The target is a protein from Chloroflexota that contains an N-terminal domain like that of the restriction system protein Mrr. Its binding site brings together a helix near the start of the chain and a loop rich in proline and glutamate.

Target sequence: MKLSKVHEYILQALIDGATLKAHRYLDGTKSYKLHPLEGPAEPVERETVDYLKKHRLIKSNMKFPAATYLLTEEGKQATASVAEPGTMPLSARIPSQDTPN

The binder is an antibody Fv, with this starting sequence: VH: EVQLVQSGAEVKKPGSSVKVSCKASGYTLKYVDIHWVRQAPGQGLEWIGEIDLDDGSTKYNQKFKDRATLTVDKSTSTAYMELSSLRSEDTAVYYCARKPPAHDYYYFAVWGQGTLVTVSS VL: DIQMTQSPSSVSASVGDRVTITCKASQSISSNLAWYQQKPGKSPKLLIYKGGNLDSGVPSRFSDSGSGTDFTLTISSLQPEDFATYFCQQYDSLPFTFGGGTKVEIK

Structure prediction before any mutation:
């Protein structure tokens, strides 16, 4: 697989403790937002989330109506080669949820 | 969040050059592209070009390609826009701006404060 | 280059009024349009991007509509802080281009 700069940014943000959430609206539309630890939420395209899911780099906690997307082991590994020396990935502190809703 | 701080106002003579700086601060600056946009008095906005803070790659509006030069000093996280062969029509406020890094849509969520460049005899 | 034609160039309005600003692209830009607010001496501030998405902290009285070539920004009930100049911007293709602006003034 090939990661774009956008993909790398999102995976690194998740490592750094950001939260990726899906929001479902009454009209049936769905939006995705990246919630960094500091600063405003950042919009993320469905196609970008779909790509990260397709390649098993993130997975949904399957909550309705608002889902959270979590790094997988593959997602953590995909960013390891770009990590700064001495930087510890935050993925060890992010709960792993396999239980669908 | 990335913040953008620009250098101060400049007064220049026709035929000279100006170099405006834009210092990026914050975290994850590796993923920041700096865009340059200008606004002449009482007029709309004009996109000049973009530069990647990490690798220095550039794209230019063809209108400016022969006179504008975008550079970066990675060690200080500072982007520069140099405009040469200045004319009175280049009098404008020059902004640096960035798009949100989480997608490839080129709308500008963060702007520098602007740098007034005045070109007069 | 894609030309962005904005109208009206100015509008006089009172607090509480509904204000509508239009932006027309010279060719289809899908929904790749953003709206900005600019007050005198200040940088532009992003309001809306990609077909009705409000930027963080933007009041819900701001909305947009349209796709393709014809777009509209609406302020449903004008507030004192909304007197400013408004610009549209296309980001469908290079070079990115902006509308000429609409100045919203107090009546």
């Amino acid at each position: 697989m090939k990661l774009s700069k956008v993909h790398e940014y999102i995976l690194q943000a998740l490592i750094d403790g950001a939260t990726l959430k899906a929001h479902r609206y009454l009209d049936g539309t769905k939006s995705y937002k990246l919630h960094p630890l500091e600063g405003p939420a950042e919009p993320v395209e469905r196609e970008t989330v779909d790509y990260l899911k397709k390649h098993r780099l993130i997975k949904s906690n399957m909550k309705f109506p608002a889902a959270t997307y979590l790094l997988t082991e593959e997602g953590k590994q995909a960013t390891a080669s770009v990590a700064e020396p001495g930087t510890m990935p935050l993925s060890a502190r992010i709960p792993s949820q396999d239980t669908p809703n | 969040e990335v913040q953008l701080v620009q250098s101060g106002a400049e007064v220049k003579k026709p035929g000279s050059s100006v170099k405006v700086s834009c210092k990026a601060s914050g975290y994850t600056l590796k993923y920041v592209d700096i865009h340059w946009v200008r606004q002449a008095p009482g007029q709309g906005l004009e996109w000049i070009g973009e530069i990647d803070l990490d690798d220095g790659s550039t794209k230019y509006n063809q209108k400016f390609k022969d006179r504008a030069t975008l550079t970066v000093d990675k060690s200080t996280s500072t982007a520069y826009m140099e405009l040469s062969s200045l004319r009175s029509e280049d009098t404008a406020v020059y902004y640096c701006a960035r798009k949100p890094p989480a997608h490839d849509y080129y709308y500008f969520a963060v702007w520098g404060q602007g740098t007034l460049v005045t070109v007069s005899s | 280059d894609i030309q962005m034609t904005q109208s009206p160039s100015s509008v006089s309005a009172s607090v509480g009024d509904r204000v509508t600003i239009t932006c027309k692209a010279s060719q289809s830009i899908s929904s790749n349009l953003a709206w900005y607010q600019q007050k005198p001496g200040k940088s532009p501030k992003l309001l809306i991007y990609k077909g009705g998405n409000l930027d963080s902290g933007v009041p819900s009285r701001f909305s947009d509509s349209g796709s393709g070539t014809d777009f509209t920004l609406t302020i449903s009930s004008l507030q004192p802080e909304d007197f400013a100049t408004y610009f549209c911007q296309q980001y469908d293709s290079l070079p990115f281009t902006f509308g000429g602006g609409t100045k919203v003034e107090i009546k």

Binder residues carry H: for the heavy chain or L: for the light, target residues have no prefix, and numbering is sequential along each chain. Initially, heavy-chain loops meet the helix at Lys5, Glu8 and Tyr9, while both chains reach Pro43 and Glu45. Every structure and binding outcome here comes from computation rather than measurement. Each trial alters the best design so far, called the template.

## Trial 1: H:Tyr107

Is tryptophan in place of H:Tyr107 predicted to improve on the template? No, it is a step backward. This CDR-H3 tyrosine only grazes Pro43, and the variant cannot be placed reliably on the target. The larger ring may fit poorly, but the contacts do not establish why.

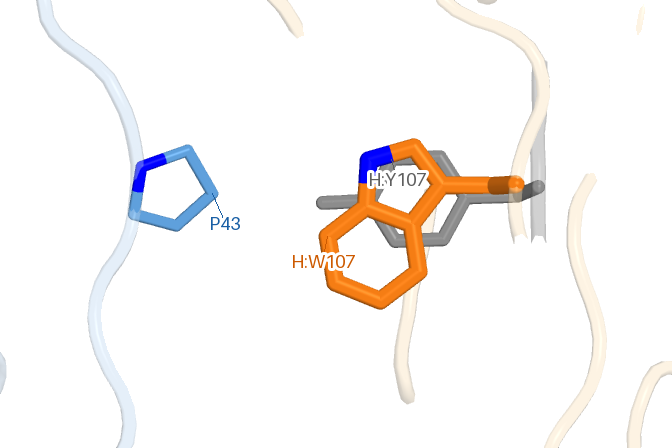
Tryptophan (orange) in place of H:Tyr107 (gray), overlaid on the earlier pose beside the target's Pro43 (blue). Only one of the repeated predictions is pictured each time, with dashes for its possible hydrogen bonds; a bond that most other predictions lack is treated as absent in the text.

## Trial 2: H:Tyr27 and L:Lys50

Do leucine in place of H:Tyr27 and threonine in place of L:Lys50 make the association less stable? Yes, predicted stability falls. The CDR-H1 tyrosine brushes Pro36 and Glu38, while the CDR-L2 lysine forms a salt bridge with Glu45, which neutral threonine cannot do. No dependable pose emerges, and either substitution could be responsible.

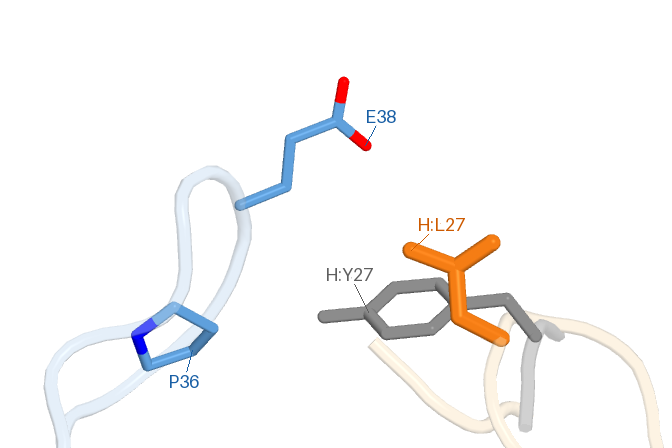
Leucine in place of H:Tyr27, with Pro36 and Glu38.

## Trial 3: H:Ala102

Does valine in place of H:Ala102 strengthen or weaken the modelled complex? It does neither, so the template stays. In CDR-H3, alanine rests against Tyr9; valine also reaches Glu42 and Val44 as the binder shifts. Touching more residues need not mean fitting better.

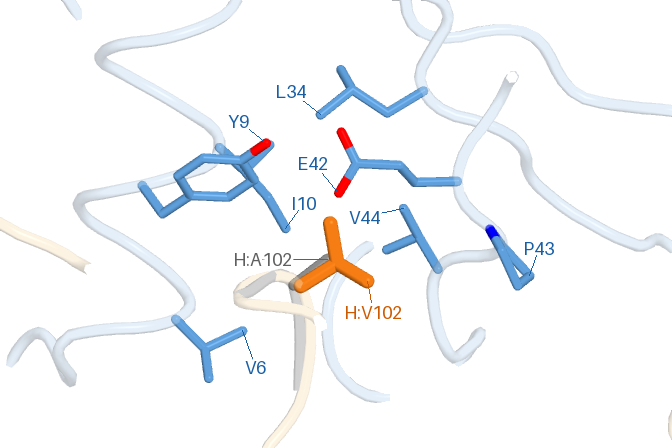
Valine in place of H:Ala102, overlaid in the new pose with Tyr9, Glu42 and Val44.

## Trial 4: H:Lys30

Would you expect leucine in place of H:Lys30 to be an improvement? The prediction is a step backward. This CDR-H1 lysine lightly touches Lys5 and Val82, and leucine leaves the pose uncertain. Such faint contacts do not explain the loss.

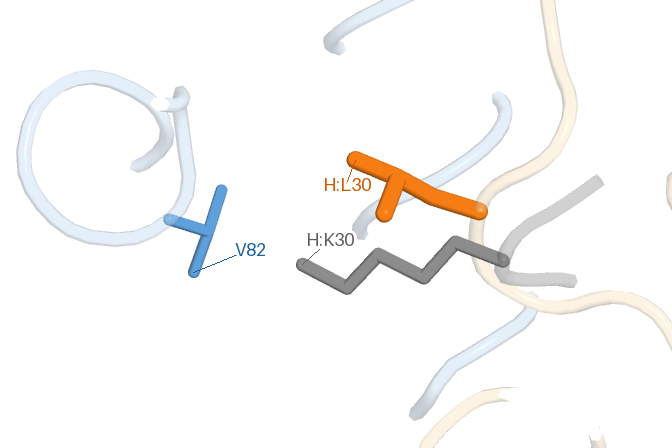
Leucine in place of H:Lys30, with Val82.

## Trial 5: L:Tyr49

Does asparagine in place of L:Tyr49 destabilize the association? Yes, it is computed to be less stable. This framework tyrosine lies against Pro43, and no convincing pose is found with asparagine. Aromatic rings stack well on proline, and a short amide probably offers too little surface.

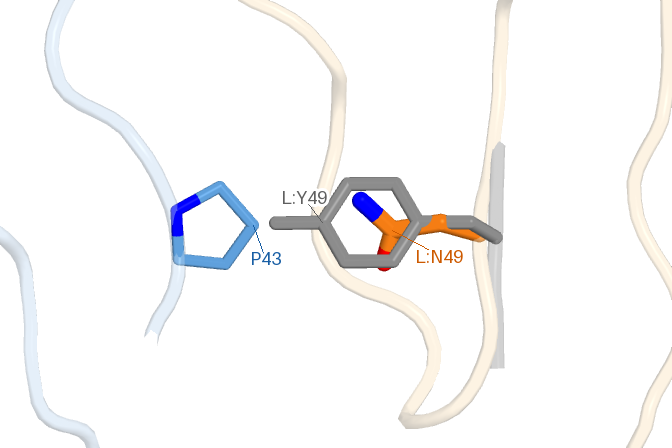
Asparagine in place of L:Tyr49, overlaid on the earlier pose with Pro43.

## Trial 6: H:Tyr105

Does isoleucine in place of H:Tyr105 strengthen or weaken the complex? It weakens it, by prediction. Tyrosine lies along Glu45, whereas the variant has no clear placement. Isoleucine branches close to the backbone, which may suit this part of CDR-H3 poorly.

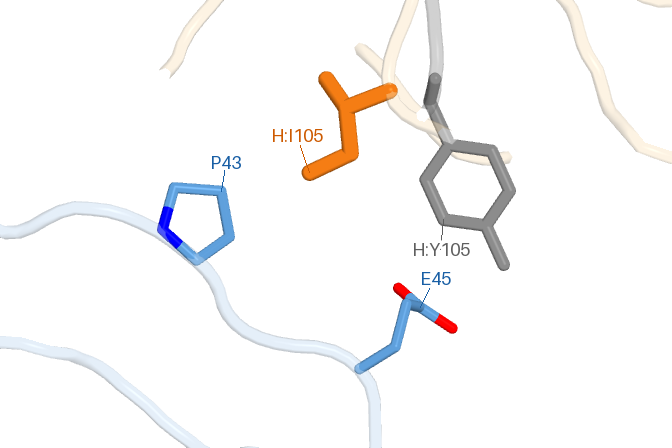
Isoleucine in place of H:Tyr105, overlaid on the earlier pose with Pro43 and Glu45.

## Trial 7: H:Pro100

Is tyrosine in place of H:Pro100 predicted to be an improvement? Yes, a large one, and it enters the template. The CDR-H3 proline makes no consistent target contact, but tyrosine covers Pro40, Glu42 and Pro43. Its broad ring plausibly complements the two target prolines.

The binder also moves. H:Tyr27 gains a hydrogen bond to Glu42, H:Lys30 gains a backbone hydrogen bond to Lys5, and H:Ala102 meets Ile10, while H:Thr28 leaves Tyr9.

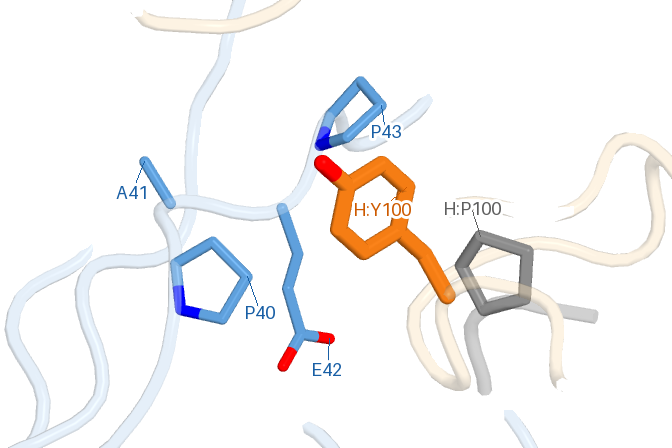
Tyrosine in place of H:Pro100, with Pro40, Glu42 and Pro43.

## Trial 8: H:His103 and L:Lys50

Do valine in place of H:His103 and asparagine in place of L:Lys50 make the association less stable? Yes, in the model they do. Valine keeps the CDR-H3 histidine's contact with Pro43 and adds Glu45, but asparagine only skims Glu45, where lysine forms a salt bridge. The shifted pose also loses H:Tyr27's hydrogen bond. Neither substitution can be blamed alone.

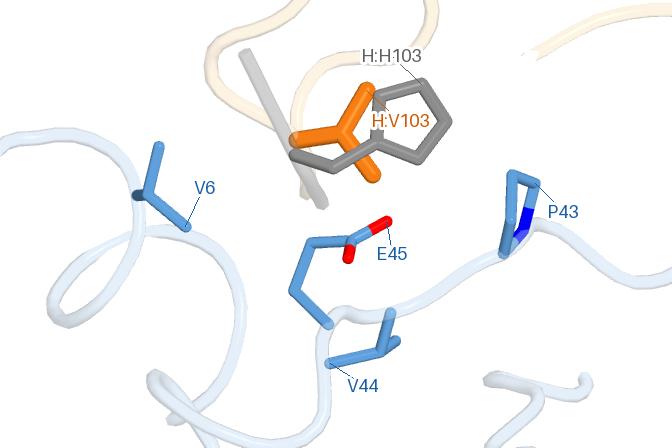
Valine in place of H:His103, with Pro43 and Glu45.

## Trial 9: H:Lys30

Does glutamate in place of H:Lys30 strengthen or weaken the predicted complex? It weakens it. In this template, lysine has a backbone hydrogen bond to Lys5 and a salt bridge with Glu8. Glutamate keeps only the former, and its negative charge may be unwelcome near Glu8. As the binder moves, H:Thr28 regains Tyr9, but H:Tyr27 loses its bond to Glu42 and H:Ala102 leaves Ile10.

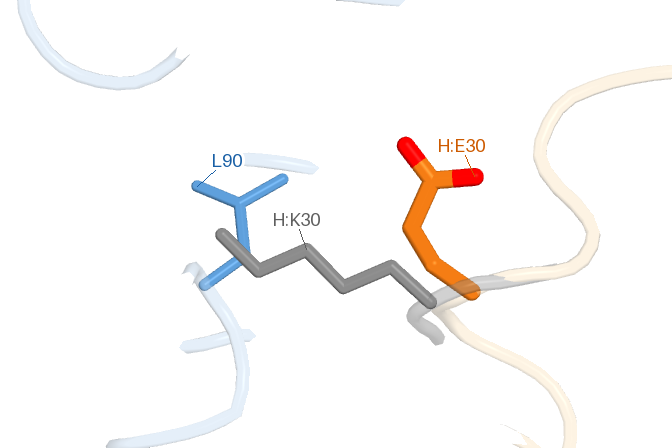
Glutamate in place of H:Lys30, overlaid in the new pose with Leu90.

## Trial 10: H:Tyr100

Can you tell whether arginine in place of H:Tyr100 improves on the template? It is predicted to be a step backward. Of tyrosine's partners, arginine keeps Glu42 and loses both prolines, suggesting that a ring serves better than a positive charge. H:Tyr27's hydrogen bond and L:Lys50's salt bridge also disappear as the pose changes.

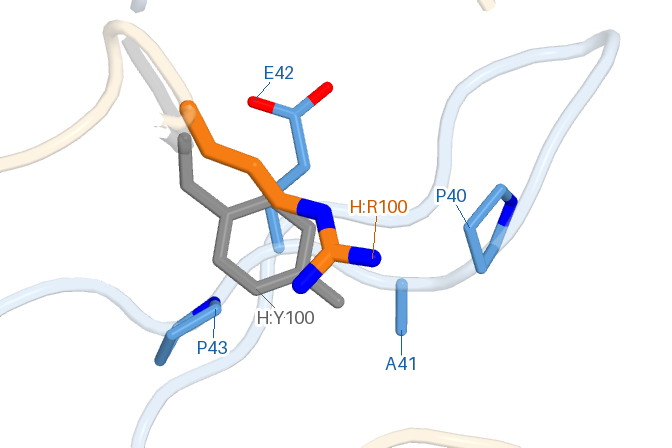
Arginine in place of H:Tyr100, with Pro40, Glu42 and Pro43.

## Trial 11: H:Tyr31 and H:Tyr105

Do asparagine in place of H:Tyr31 and phenylalanine in place of H:Tyr105 destabilize the association? Yes, predicted stability falls sharply. H:Tyr31, in CDR-H1, spans Lys5, Glu8 and Tyr9, and H:Tyr105 meets Glu45; the variant yields no trustworthy pose. Losing the ring against the helix is a plausible cause, though this pairing cannot isolate it.

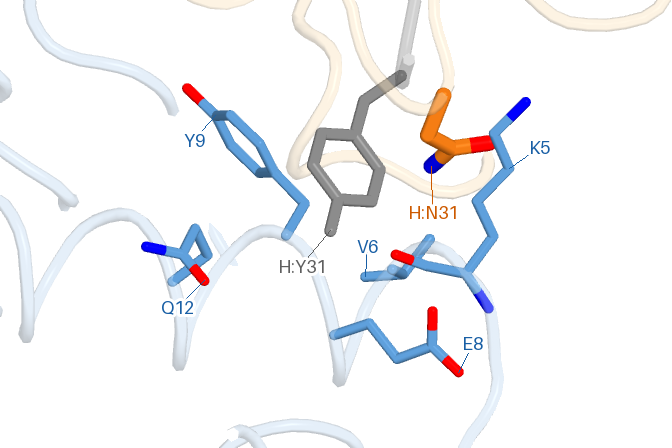
Asparagine in place of H:Tyr31, overlaid on the earlier pose with Lys5, Glu8 and Tyr9.

## Trial 12: H:Asp104

Does alanine in place of H:Asp104 strengthen or weaken the modelled complex? It weakens it greatly. The CDR-H3 aspartate merely grazes Val6, while alanine makes a backbone hydrogen bond to Glu45. In the altered pose, H:Ala102 and H:His103 gain contacts along the target loop, but L:Tyr49 leaves Pro43 and H:Tyr27 loses its bond to Glu42. Aspartate's own contact hardly explains so large an effect; perhaps it helps shape CDR-H3.

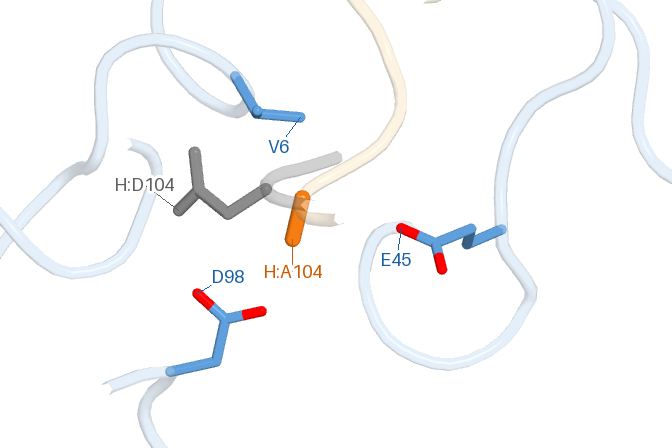
Alanine in place of H:Asp104, overlaid in the new pose with Val6 and Glu45.

## Trial 13: H:Lys30

Is arginine in place of H:Lys30 predicted to do better? No, it is roughly equal, and lysine stays. Arginine keeps the backbone bond to Lys5 but loses the Glu8 salt bridge, while a shift brings H:Tyr27 against Pro36. Positive charge may matter more here than that particular bridge.

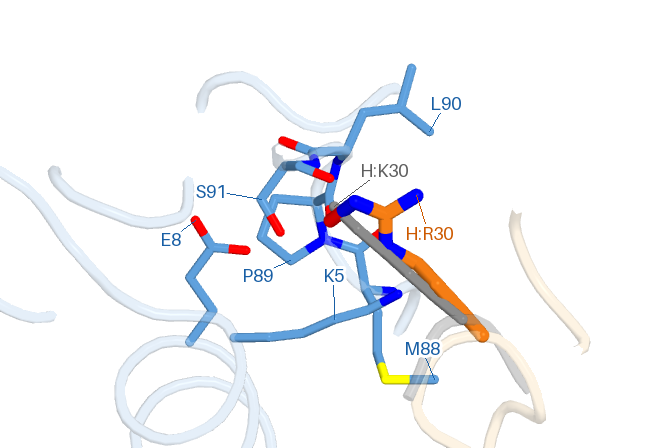
Arginine in place of H:Lys30, overlaid in the new pose with Lys5 and Glu8.

## Trial 14: H:Tyr31 and H:Tyr105

Do phenylalanine in place of H:Tyr31 and leucine in place of H:Tyr105 make the association less stable? No, it is predicted to become more stable, and both enter the template. Phenylalanine retains Glu8 and Tyr9 but gives up Lys5, while leucine preserves the packing against Glu45. The binder resettles, with H:Pro101 meeting Glu42, H:Tyr27 losing its hydrogen bond and H:Ala102 leaving Ile10. The hydroxyl of H:Tyr31 and the ring of H:Tyr105 seem dispensable, but credit belongs to the pair.

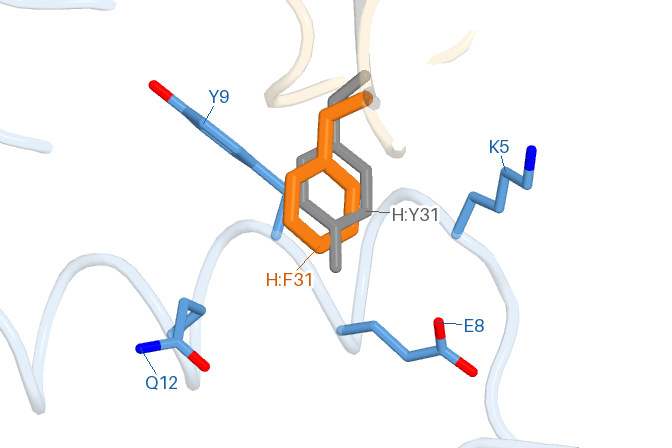
Phenylalanine in place of H:Tyr31, with Lys5, Glu8 and Tyr9.

## Trial 15: H:His103

Does tyrosine in place of H:His103 strengthen or weaken the predicted complex? It weakens it severely. Histidine sits against Pro43, and with tyrosine the binder cannot be positioned reliably. There may be too little room for the larger ring.

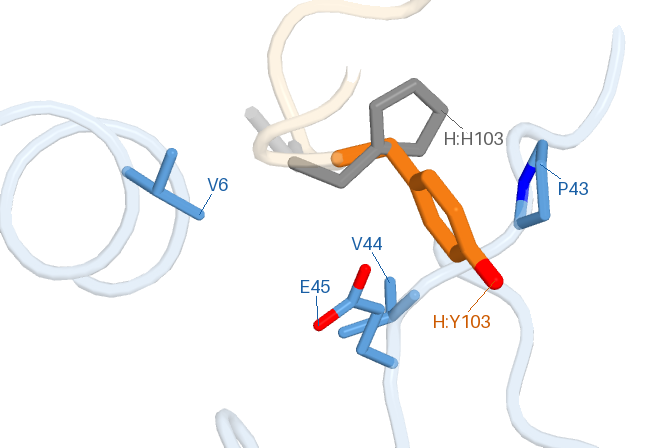
Tyrosine in place of H:His103, with Pro43 and Glu45.

## Trial 16: L:Tyr49

Would valine in place of L:Tyr49 improve on the template? No, the prediction is a step backward. Tyrosine reaches Pro43, whereas valine makes no lasting target contact in the shifted pose. Polar and nonpolar replacements have both fallen short, suggesting that the ring's reach matters.

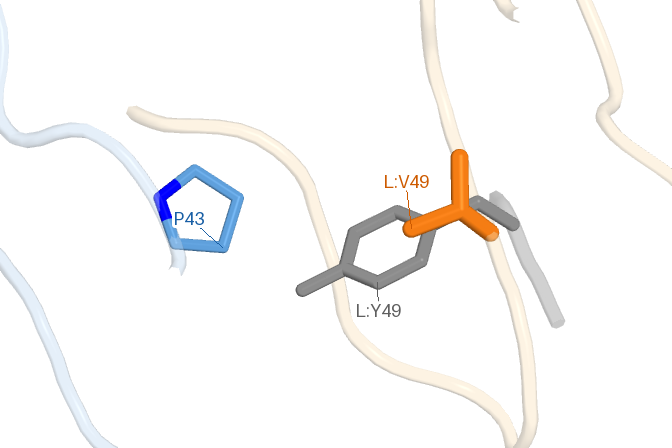
Valine in place of L:Tyr49, with Pro43.

## Trial 17: H:His103

Does serine in place of H:His103 destabilize the association? No, computed stability rises, and serine enters the template. Packing against Pro43 gives way to a hydrogen bond with Glu45. As the pose adjusts, H:Ala102 reaches Ile10 and Leu34, and H:Asp104 gains a backbone hydrogen bond to Glu45, although L:Lys50 loses its salt bridge. A small polar side chain probably lets CDR-H3 settle closer.

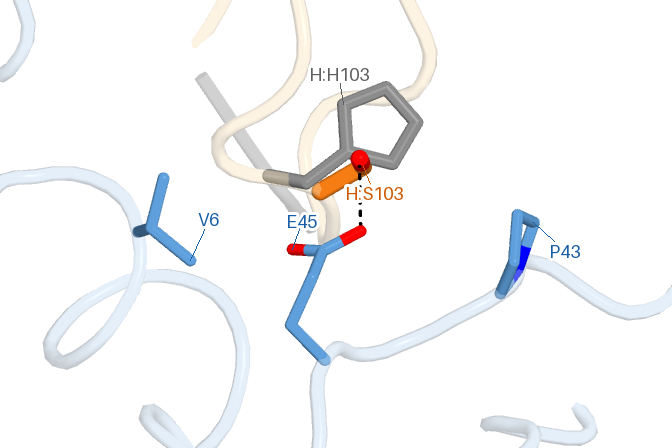
Serine in place of H:His103, with Val6, Pro43 and Glu45.

## What the target favors

The best design combines H:Phe31, H:Tyr100, H:Ser103 and H:Leu105. It is predicted to bind far better than the start, with a confidently modelled interface.

Its sequence: VH: EVQLVQSGAEVKKPGSSVKVSCKASGYTLKFVDIHWVRQAPGQGLEWIGEIDLDDGSTKYNQKFKDRATLTVDKSTSTAYMELSSLRSEDTAVYYCARKYPASDLYYFAVWGQGTLVTVSS VL: DIQMTQSPSSVSASVGDRVTITCKASQSISSNLAWYQQKPGKSPKLLIYKGGNLDSGVPSRFSDSGSGTDFTLTISSLQPEDFATYFCQQYDSLPFTFGGGTKVEIK

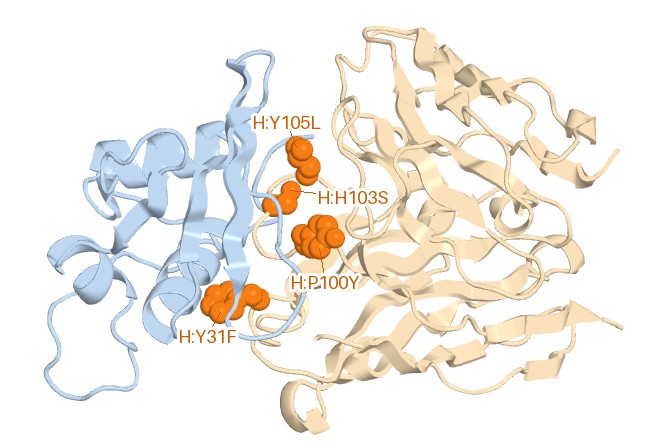
The final complex, with the target pale blue, the binder pale orange and side chains that differ from the start as orange spheres.

Against the target's helix, the predictions favor a ring over Glu8 and Tyr9, supplied by H:Phe31. H:Thr28, H:Pro101 and H:Ala102 also gather around Tyr9, with valine tolerated in place of the alanine. The acidic H:Asp52 and H:Asp54 pair with Lys5, though neither is varied here, and positive charge appears preferable at H:Lys30.

Along the target's loop, they favor aromatic rings against Pro43, from H:Tyr100 and L:Tyr49. Glu45 is best met by a small hydrogen-bonding residue, H:Ser103, with packing from H:Leu105, whose benefit is seen only alongside H:Phe31. H:Asp104 is worth keeping despite the nearby negative charge of Glu45; in the best design it rests against Val6 and hydrogen-bonds to Thr48.

The predictions discourage replacing the rings that meet Pro43, enlarging H:Ser103 or H:Tyr107, reversing the charge of H:Lys30, and assuming that a residue with little target contact is free to change.